Engineer: The binder covers a helix face and the neighbouring strands and loops of a trafficking protein particle complex subunit.

The target sequence is: MAVCVSVIGKENSPLYVWVGSGREELHLHYLAHTGLDVIQEKITSVTKTPGDTRDLYLGLLYATEEYKVFGYTTNTRIKFVIITDAANTTLRDNEIRMMFRRLHSLYTNVVCNPFYIPGHQISSREFDKGVAALVAGN

The starting minibinder, 69 residues long, is: GEKEELKKALRLVRKYYKGKISEEEFEKFLKKLIKSSLARYFADLARQLIDRKGKTIEEVEEIFKKFFN

The two are predicted to dock like this:
């Protein structure tokens, strides 16, 4: 089960964060921030040879005893982080990849709004609904 | 260290909600004056807790103080 979903801007500021009910909210935010260092390392290692590969999903960034932290980056250096329980055996890699693709679609809809200022917090009822559906599994 | 950097960042958040600096100024000052990326990240998180979850700046300061102690 996903317990944290984050959208993080080019300057590594949190643009949107969702944390599951009853979870240690600040701890999960700390883990998401820690994942940004791993995302940066993965981005840097890939930029040596520009390819036509468009796999934006970075996979598992790291794990603790309690959590698994997954990453994704857009071509515009926006980052997504999804954290799951470490004991989660039902969300397979393909499902996490699909969750990121849906989150990317939701984000694209936000930035297509001409009143949205890139880099600002995301404040959208439709985005909220989309994240709620995403974490509920459909 | 990190605790002092967080205090500085939260002072900027307080100035923002008192209307003393604009959002553009807040983002500029945060990047320029706060060296810790964790403190900058948590300052932006503080704004989300206030704007989206109805917390006061005082509540957020207390929550963060407990977490980082």
């Amino acid at each position: 089960m996903a317990v944290c979903v984050s959208v993080i801007g080019k300057e590594n500021s949190p643009l949107y964060v969702w944390v599951g009910s009853g979870r240690e909210e600040l701890h999960l935010h700390y883990l998401a921030h820690t994942g940004l260092d791993v995302i940066q390392e993965k981005i840097t290692s890939v930029t040596k040879t520009p390819g036509d590969t468009r796999d934006l999903y970075l996979g598992l960034l790291y794990a603790t005893e309690e959590y698994k932290v997954f990453g994704y980056t857009t071509n515009t250096r926006i980052k997504f982080v999804i954290i799951t329980d470490a004991a989660n055996t039902t969300l397979r890699d393909n499902e996490i990849r699909m969750m990121f693709r849906r989150l990317h679609s939701l984000y694209t809809n936000v930035v297509c709004n001409p009143f949205y200022i890139p880099g600002h917090q995301i404040s959208s009822r439709e985005f909220d609904k989309g994240v709620a559906a995403l974490v509920a599994g459909n | 260290g990190e605790k002092e950097e967080l205090k500085k960042a939260l002072r900027l958040v307080r100035k923002y909600y008192k209307g003393k600096i604009s959002e553009e100024e807040f983002e500029k000052f945060l990047k320029k004056l706060i060296k810790s990326s964790l403190a900058r990240y948590f300052a932006d998180l503080a704004r989300q807790l206030i704007d989206r979850k109805g917390k006061t700046i005082e509540e957020v300061e207390e929550i963060f103080k407990k977490f980082f102690n």

How do they meet?

Analyst: Mostly through the binder's third helix, which runs from target Tyr30 and His33 past Pro14, and its fourth, which covers target Leu26. All structures and outcomes here come from computed predictions of the interface, not measurements. Each design is built on and compared with the best so far, the reference.

Engineer: What about L45D+L49K, in the third helix? Leu45 rests on target His29, and Leu49 grazes target Glu25.

Analyst: The pair is predicted to be strongly deleterious, and no reliable complex emerges. Burying a charge in place of Leu45 is a likely cost, though the mutations cannot be separated.

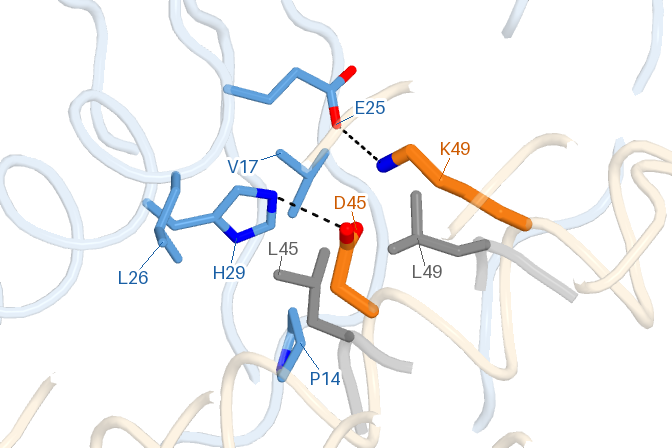
L45D+L49K near target Glu25 and His29, with old side chains gray, new ones orange and target residues blue. The close-ups each come from a single predicted structure, whose polar contacts are dashed; the text follows the consensus of the predictions, so the two can differ.

Engineer: And K7E+R52Q? Lys7, in the first helix, has no lasting target contact, while third-helix Arg52 lies against target Tyr16 and forms a salt bridge with Asp128.

Analyst: This is predicted to be beneficial, and both mutations enter the reference. Gln52 hydrogen-bonds to target Gln121, binder Tyr41 gains a hydrogen bond to target His29, and binder Glu23 loses its packing against target His120. A shorter, neutral side chain may suit that target loop, but Glu7 could contribute indirectly.

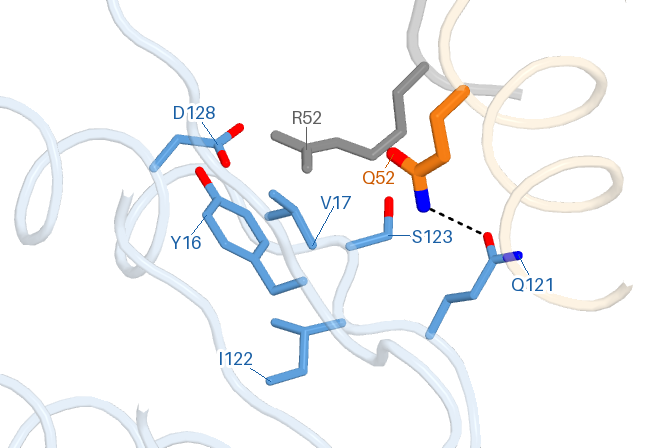
R52Q among target Tyr16, Gln121 and Asp128.

Engineer: K53R+I63F changes a loop lysine with no steady partner and a fourth-helix isoleucine touching target Leu26. What happens?

Analyst: The combination is predicted to be deleterious and is dropped. Arg53 hydrogen-bonds to the backbone of target Val17, Phe63 meets target Glu25 and Leu26, and binder Gln52 bonds to target Ser123. However, binder Tyr41 and Phe67 lose target His29 and His27, respectively. The bulkier Phe63 may disturb nearby packing.

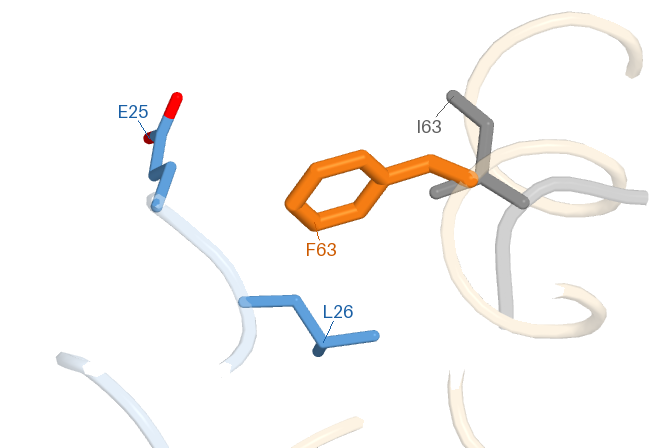
I63F beside target Glu25 and Leu26.

Engineer: How does L45K+F67S fare? Leu45 contacts target His29, and fourth-helix Phe67 spans target Leu26, His27 and Tyr30.

Analyst: It is predicted to be strongly deleterious. The binder cannot be placed with confidence, probably because serine removes a broad nonpolar surface while lysine brings charge into the interface.

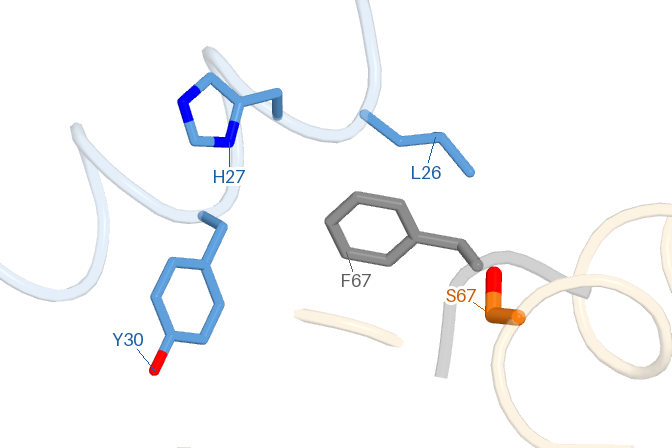
F67S overlaid on the reference pose, with target Leu26, His27 and Tyr30.

Engineer: What of F42W+F64Y? Third-helix Phe42 sits against target Leu26 and Tyr30, and fourth-helix Phe64 shares that leucine.

Analyst: These mutations are predicted to be deleterious. Both new rings keep the old contacts, and Trp42 adds target His29, so the contacts do not explain the result.

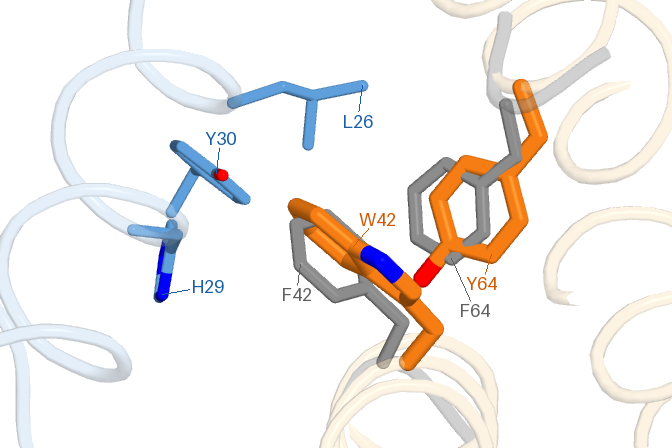
F42W+F64Y around target Leu26, His29 and Tyr30.

Engineer: F42V+F67M replaces both binder rings that touch target Tyr30. What does that do?

Analyst: The effect is predicted to be strongly deleterious, with no dependable binding arrangement. Both replacements are hydrophobic, which suggests this patch also needs the size or flat shape of a ring.

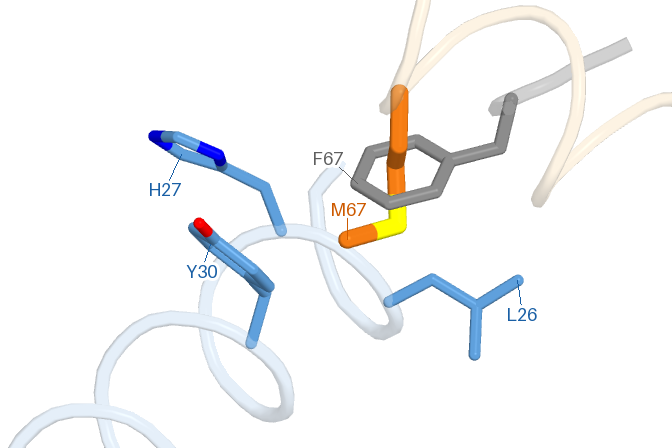
F67M next to target Leu26, His27 and Tyr30.

Engineer: And Y41L+L49R? Third-helix Tyr41 contacts target Pro14, His29 and His33, hydrogen-bonding to His29, while Leu49 skims target Glu25.

Analyst: Together they are predicted to be strongly deleterious, leaving the binder's position uncertain. Leucine probably cannot bridge the target's loop and helix as tyrosine does, although Arg49 may share the blame.

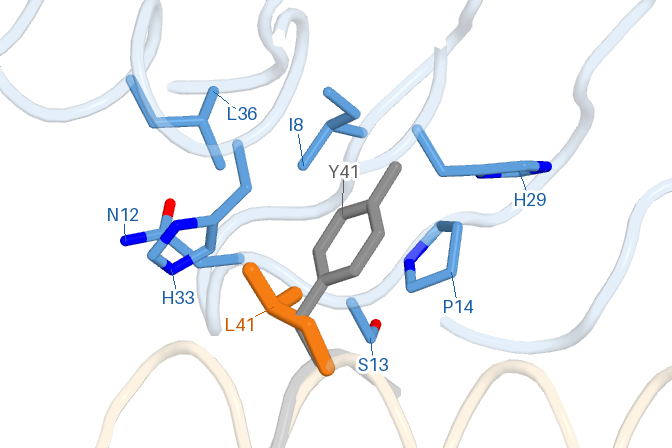
Y41L overlaid on the reference pose, with target Pro14, His29 and His33.

Engineer: In E23T+R47Y, second-helix Glu23 only brushes target His120, as third-helix Arg47 does target Gln121. Does changing them matter?

Analyst: The change is predicted to be deleterious. Thr23 has no persistent contact and Tyr47 still just reaches target Gln121, so the contacts offer little explanation.

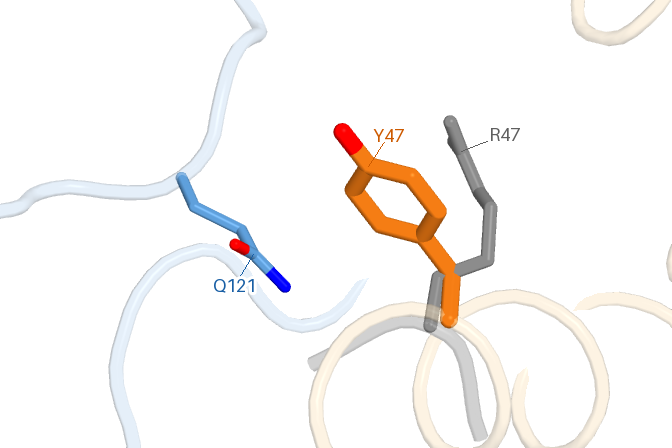
R47Y beside target Gln121.

Engineer: What about L38D+L45V, both in the third helix? Leu38 lies against target Tyr30 and His33, and Leu45 against target His29.

Analyst: This design's mutations are predicted to be strongly deleterious, and no convincing complex forms. Aspartate is probably costly to strip of water against those rings, and valine is shorter than leucine and less suited to a helix.

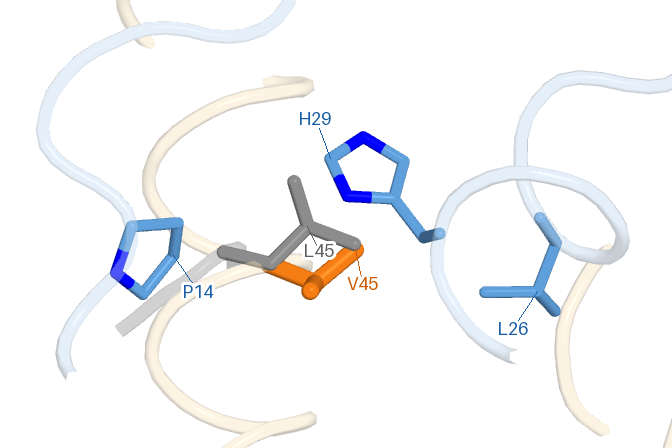
L45V near target Pro14, Leu26 and His29.

Engineer: Consider F42Y+Q48M. Phe42 meets target Leu26 and Tyr30, while third-helix Gln48 hydrogen-bonds to the backbone of target Pro14 and touches Gln121.

Analyst: The pair is predicted to be deleterious. Tyr42 hydrogen-bonds to the target backbone at Leu26 and Tyr30, and Met48 spreads over target Pro14 through Val17 and Gln121. Binder Leu45 gains target Val17, while binder Tyr41 loses target His29. Accommodating the new hydroxyl may cost more than its bonds repay, masking any benefit from methionine.

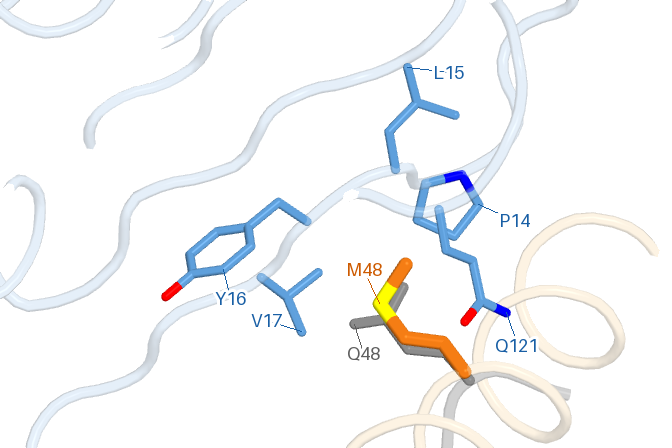
Q48M with target Pro14, Leu15, Tyr16, Val17 and Gln121.

Engineer: F42L+D44F changes that same phenylalanine and third-helix Asp44, which rests on target Ser13 and Pro14. What follows?

Analyst: It is predicted to be strongly deleterious. Phe44 keeps the aspartate's partners, but Leu42 hardly reaches target Leu26, and binder Ile63 loses that residue. Thinner packing over the target helix is the likely cause.

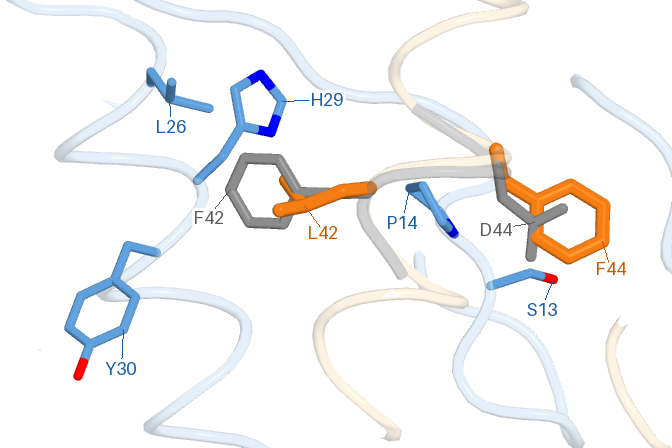
F42L+D44F with target Ser13, Pro14, Leu26 and Tyr30.

Engineer: And D44N+I63F, where Asp44 touches target Ser13 and Pro14, and Ile63 target Leu26?

Analyst: That combination is predicted to be deleterious. Asn44 retains both contacts, and Phe63 again adds target Glu25. Binder Tyr41 loses its hydrogen bond, and binder Phe67 loses target His27. Both losses also accompany K53R+I63F, pointing toward crowding by Phe63 without proving it.

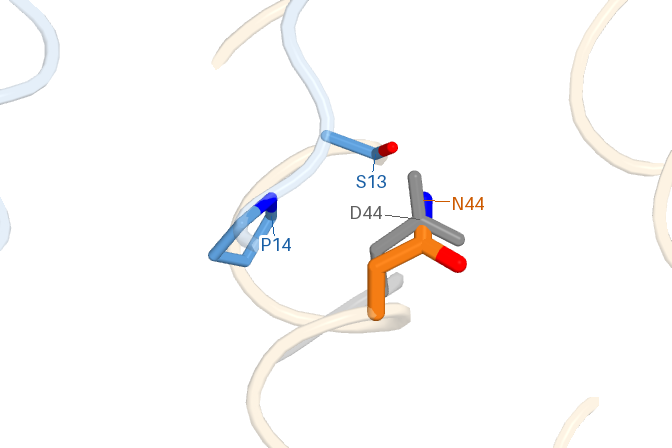
D44N beside target Ser13 and Pro14.

Engineer: How about F42M+L45Y? Phe42 covers target Leu26 and Tyr30, with Leu45 alongside on target His29.

Analyst: The result is predicted to be strongly deleterious. Met42 contacts target His29 instead, while Tyr45 lies against target Glu25, Leu26 and His29 and hydrogen-bonds to the glutamate. Binder Gln52 also settles against target Gln121. These additions apparently cannot replace the original nonpolar fit.

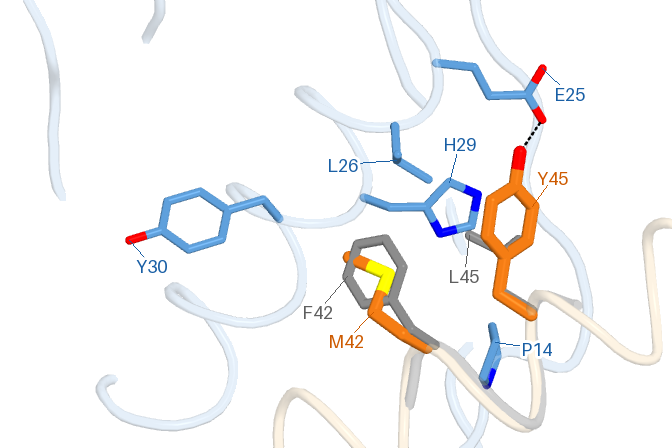
F42M+L45Y among target Glu25, Leu26, His29 and Tyr30.

Engineer: L45H+L49H replaces the leucine on target His29 and the one grazing target Glu25. How do histidines do?

Analyst: They are predicted to be strongly deleterious, with no trustworthy placement of the binder. A rigid, polar ring probably matches neither the shape nor the hydrophobicity of Leu45.

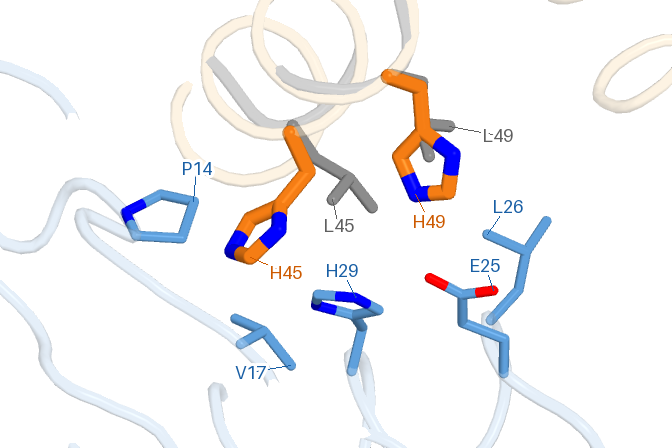
L45H+L49H overlaid on the reference pose, near target Glu25 and His29.

Engineer: What about swapping residues with L38F+F67L? Leu38 touches target Tyr30 and His33, and Phe67 touches target Leu26, His27 and Tyr30.

Analyst: The swap is predicted to be strongly deleterious and yields no well-defined complex. Composition is unchanged, so the fit around target Tyr30 seems to depend on where each shape sits.

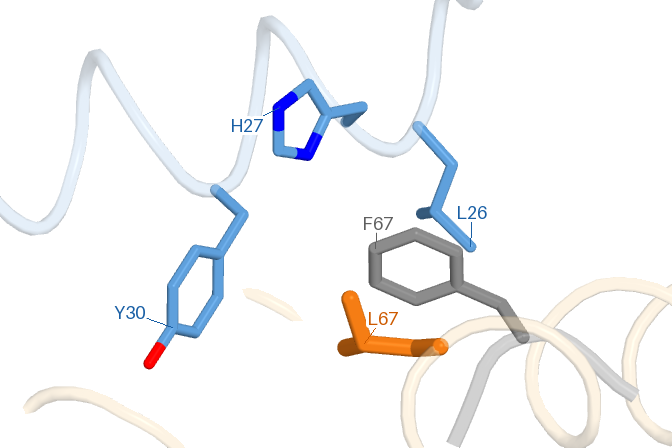
F67L with target Leu26, His27 and Tyr30.

Engineer: And Q48I+K53R? Gln48 bonds to the backbone of target Pro14 and contacts Gln121, while Lys53 has no regular partner.

Analyst: This pair is predicted to be strongly beneficial, and both mutations join the reference. Ile48 nestles against target Pro14, Leu15 and Gln121, and Arg53 hydrogen-bonds to the backbone of target Val17. Binder Phe42, Leu45 and Asp51 gain packing with target His29, Val17 and Gln121, respectively, though binder Tyr41 loses target His29. A compact hydrophobic residue plausibly suits the proline and leucine. Arg53 makes the same bond in K53R+I63F, so that bond does not guarantee a gain, and neither mutation is isolated.

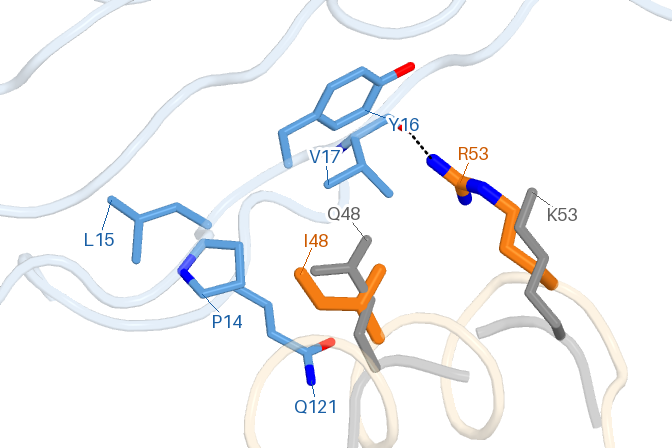
Q48I+K53R with target Pro14, Leu15, Val17 and Gln121.

Engineer: What does F42I+R53Y do? Phe42 now rests on target His29 and Tyr30, and Arg53 holds the backbone of target Val17.

Analyst: It is predicted to be strongly deleterious, and the binder finds no reliable position. Losing both the ring's packing and the arginine's hydrogen bond is a plausible reason.

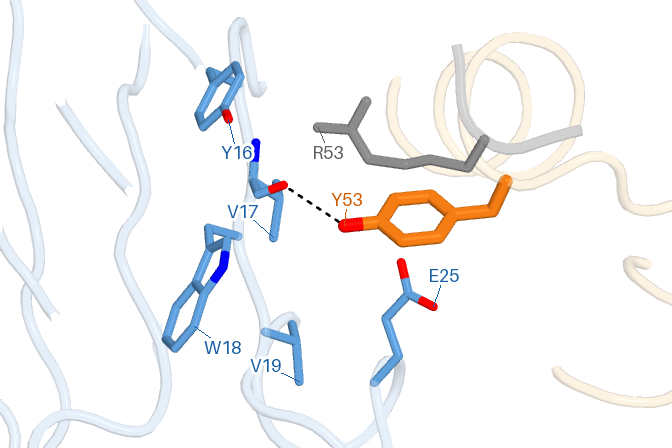
R53Y near target Tyr16, Val17, Trp18 and Val19.

Engineer: Which design comes out best overall?

Analyst: The one carrying K7E+Q48I+R52Q+R53's arginine, that is, K7E+Q48I+R52Q+K53R. Together these are predicted to be strongly beneficial relative to the start, with a confidently modelled interface.

Its sequence is: GEKEELEKALRLVRKYYKGKISEEEFEKFLKKLIKSSLARYFADLARILIDQRGKTIEEVEEIFKKFFN

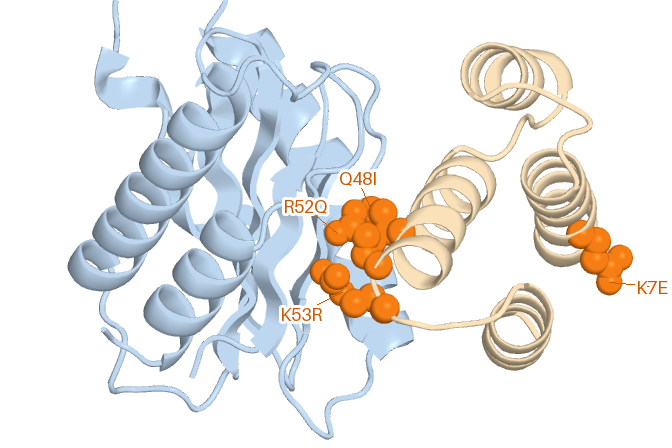
The final complex, with the target pale blue, the binder pale orange and side chains that differ from the start as orange spheres.

Engineer: So what does this target want from a binder?

Analyst: The predictions favor a closely fitted, largely nonpolar face along the target helix. Binder Leu38, Phe42 and Phe67 surround target Tyr30, binder Tyr41 bridges target Pro14 and His33, and binder Leu45 spans target Val17 and His29. Binder Ile63 and Phe64 help cover target Leu26.

Beside that core, they favor a compact hydrophobic side chain at binder position 48 and polar ones at the edge: Gln52 bonding to target Gln121 and the Ile122 backbone, and Arg53 to the backbone of target Val17. Binder Lys31 keeps its salt bridge to target Glu11, and binder Ser37 its hydrogen bonding to target His33, though neither is varied.

They disfavor charge at binder positions 38 and 45, loss of the rings at 41, 42 and 67, and extra bulk at 63. Every design replacing binder Phe42 or Leu45 fares worse, with aromatic replacements at 42 accompanying the smaller setbacks. Because the mutations come in pairs, these preferences are inferences, but overall the predictions favor matching shape and chemistry over simply adding contacts.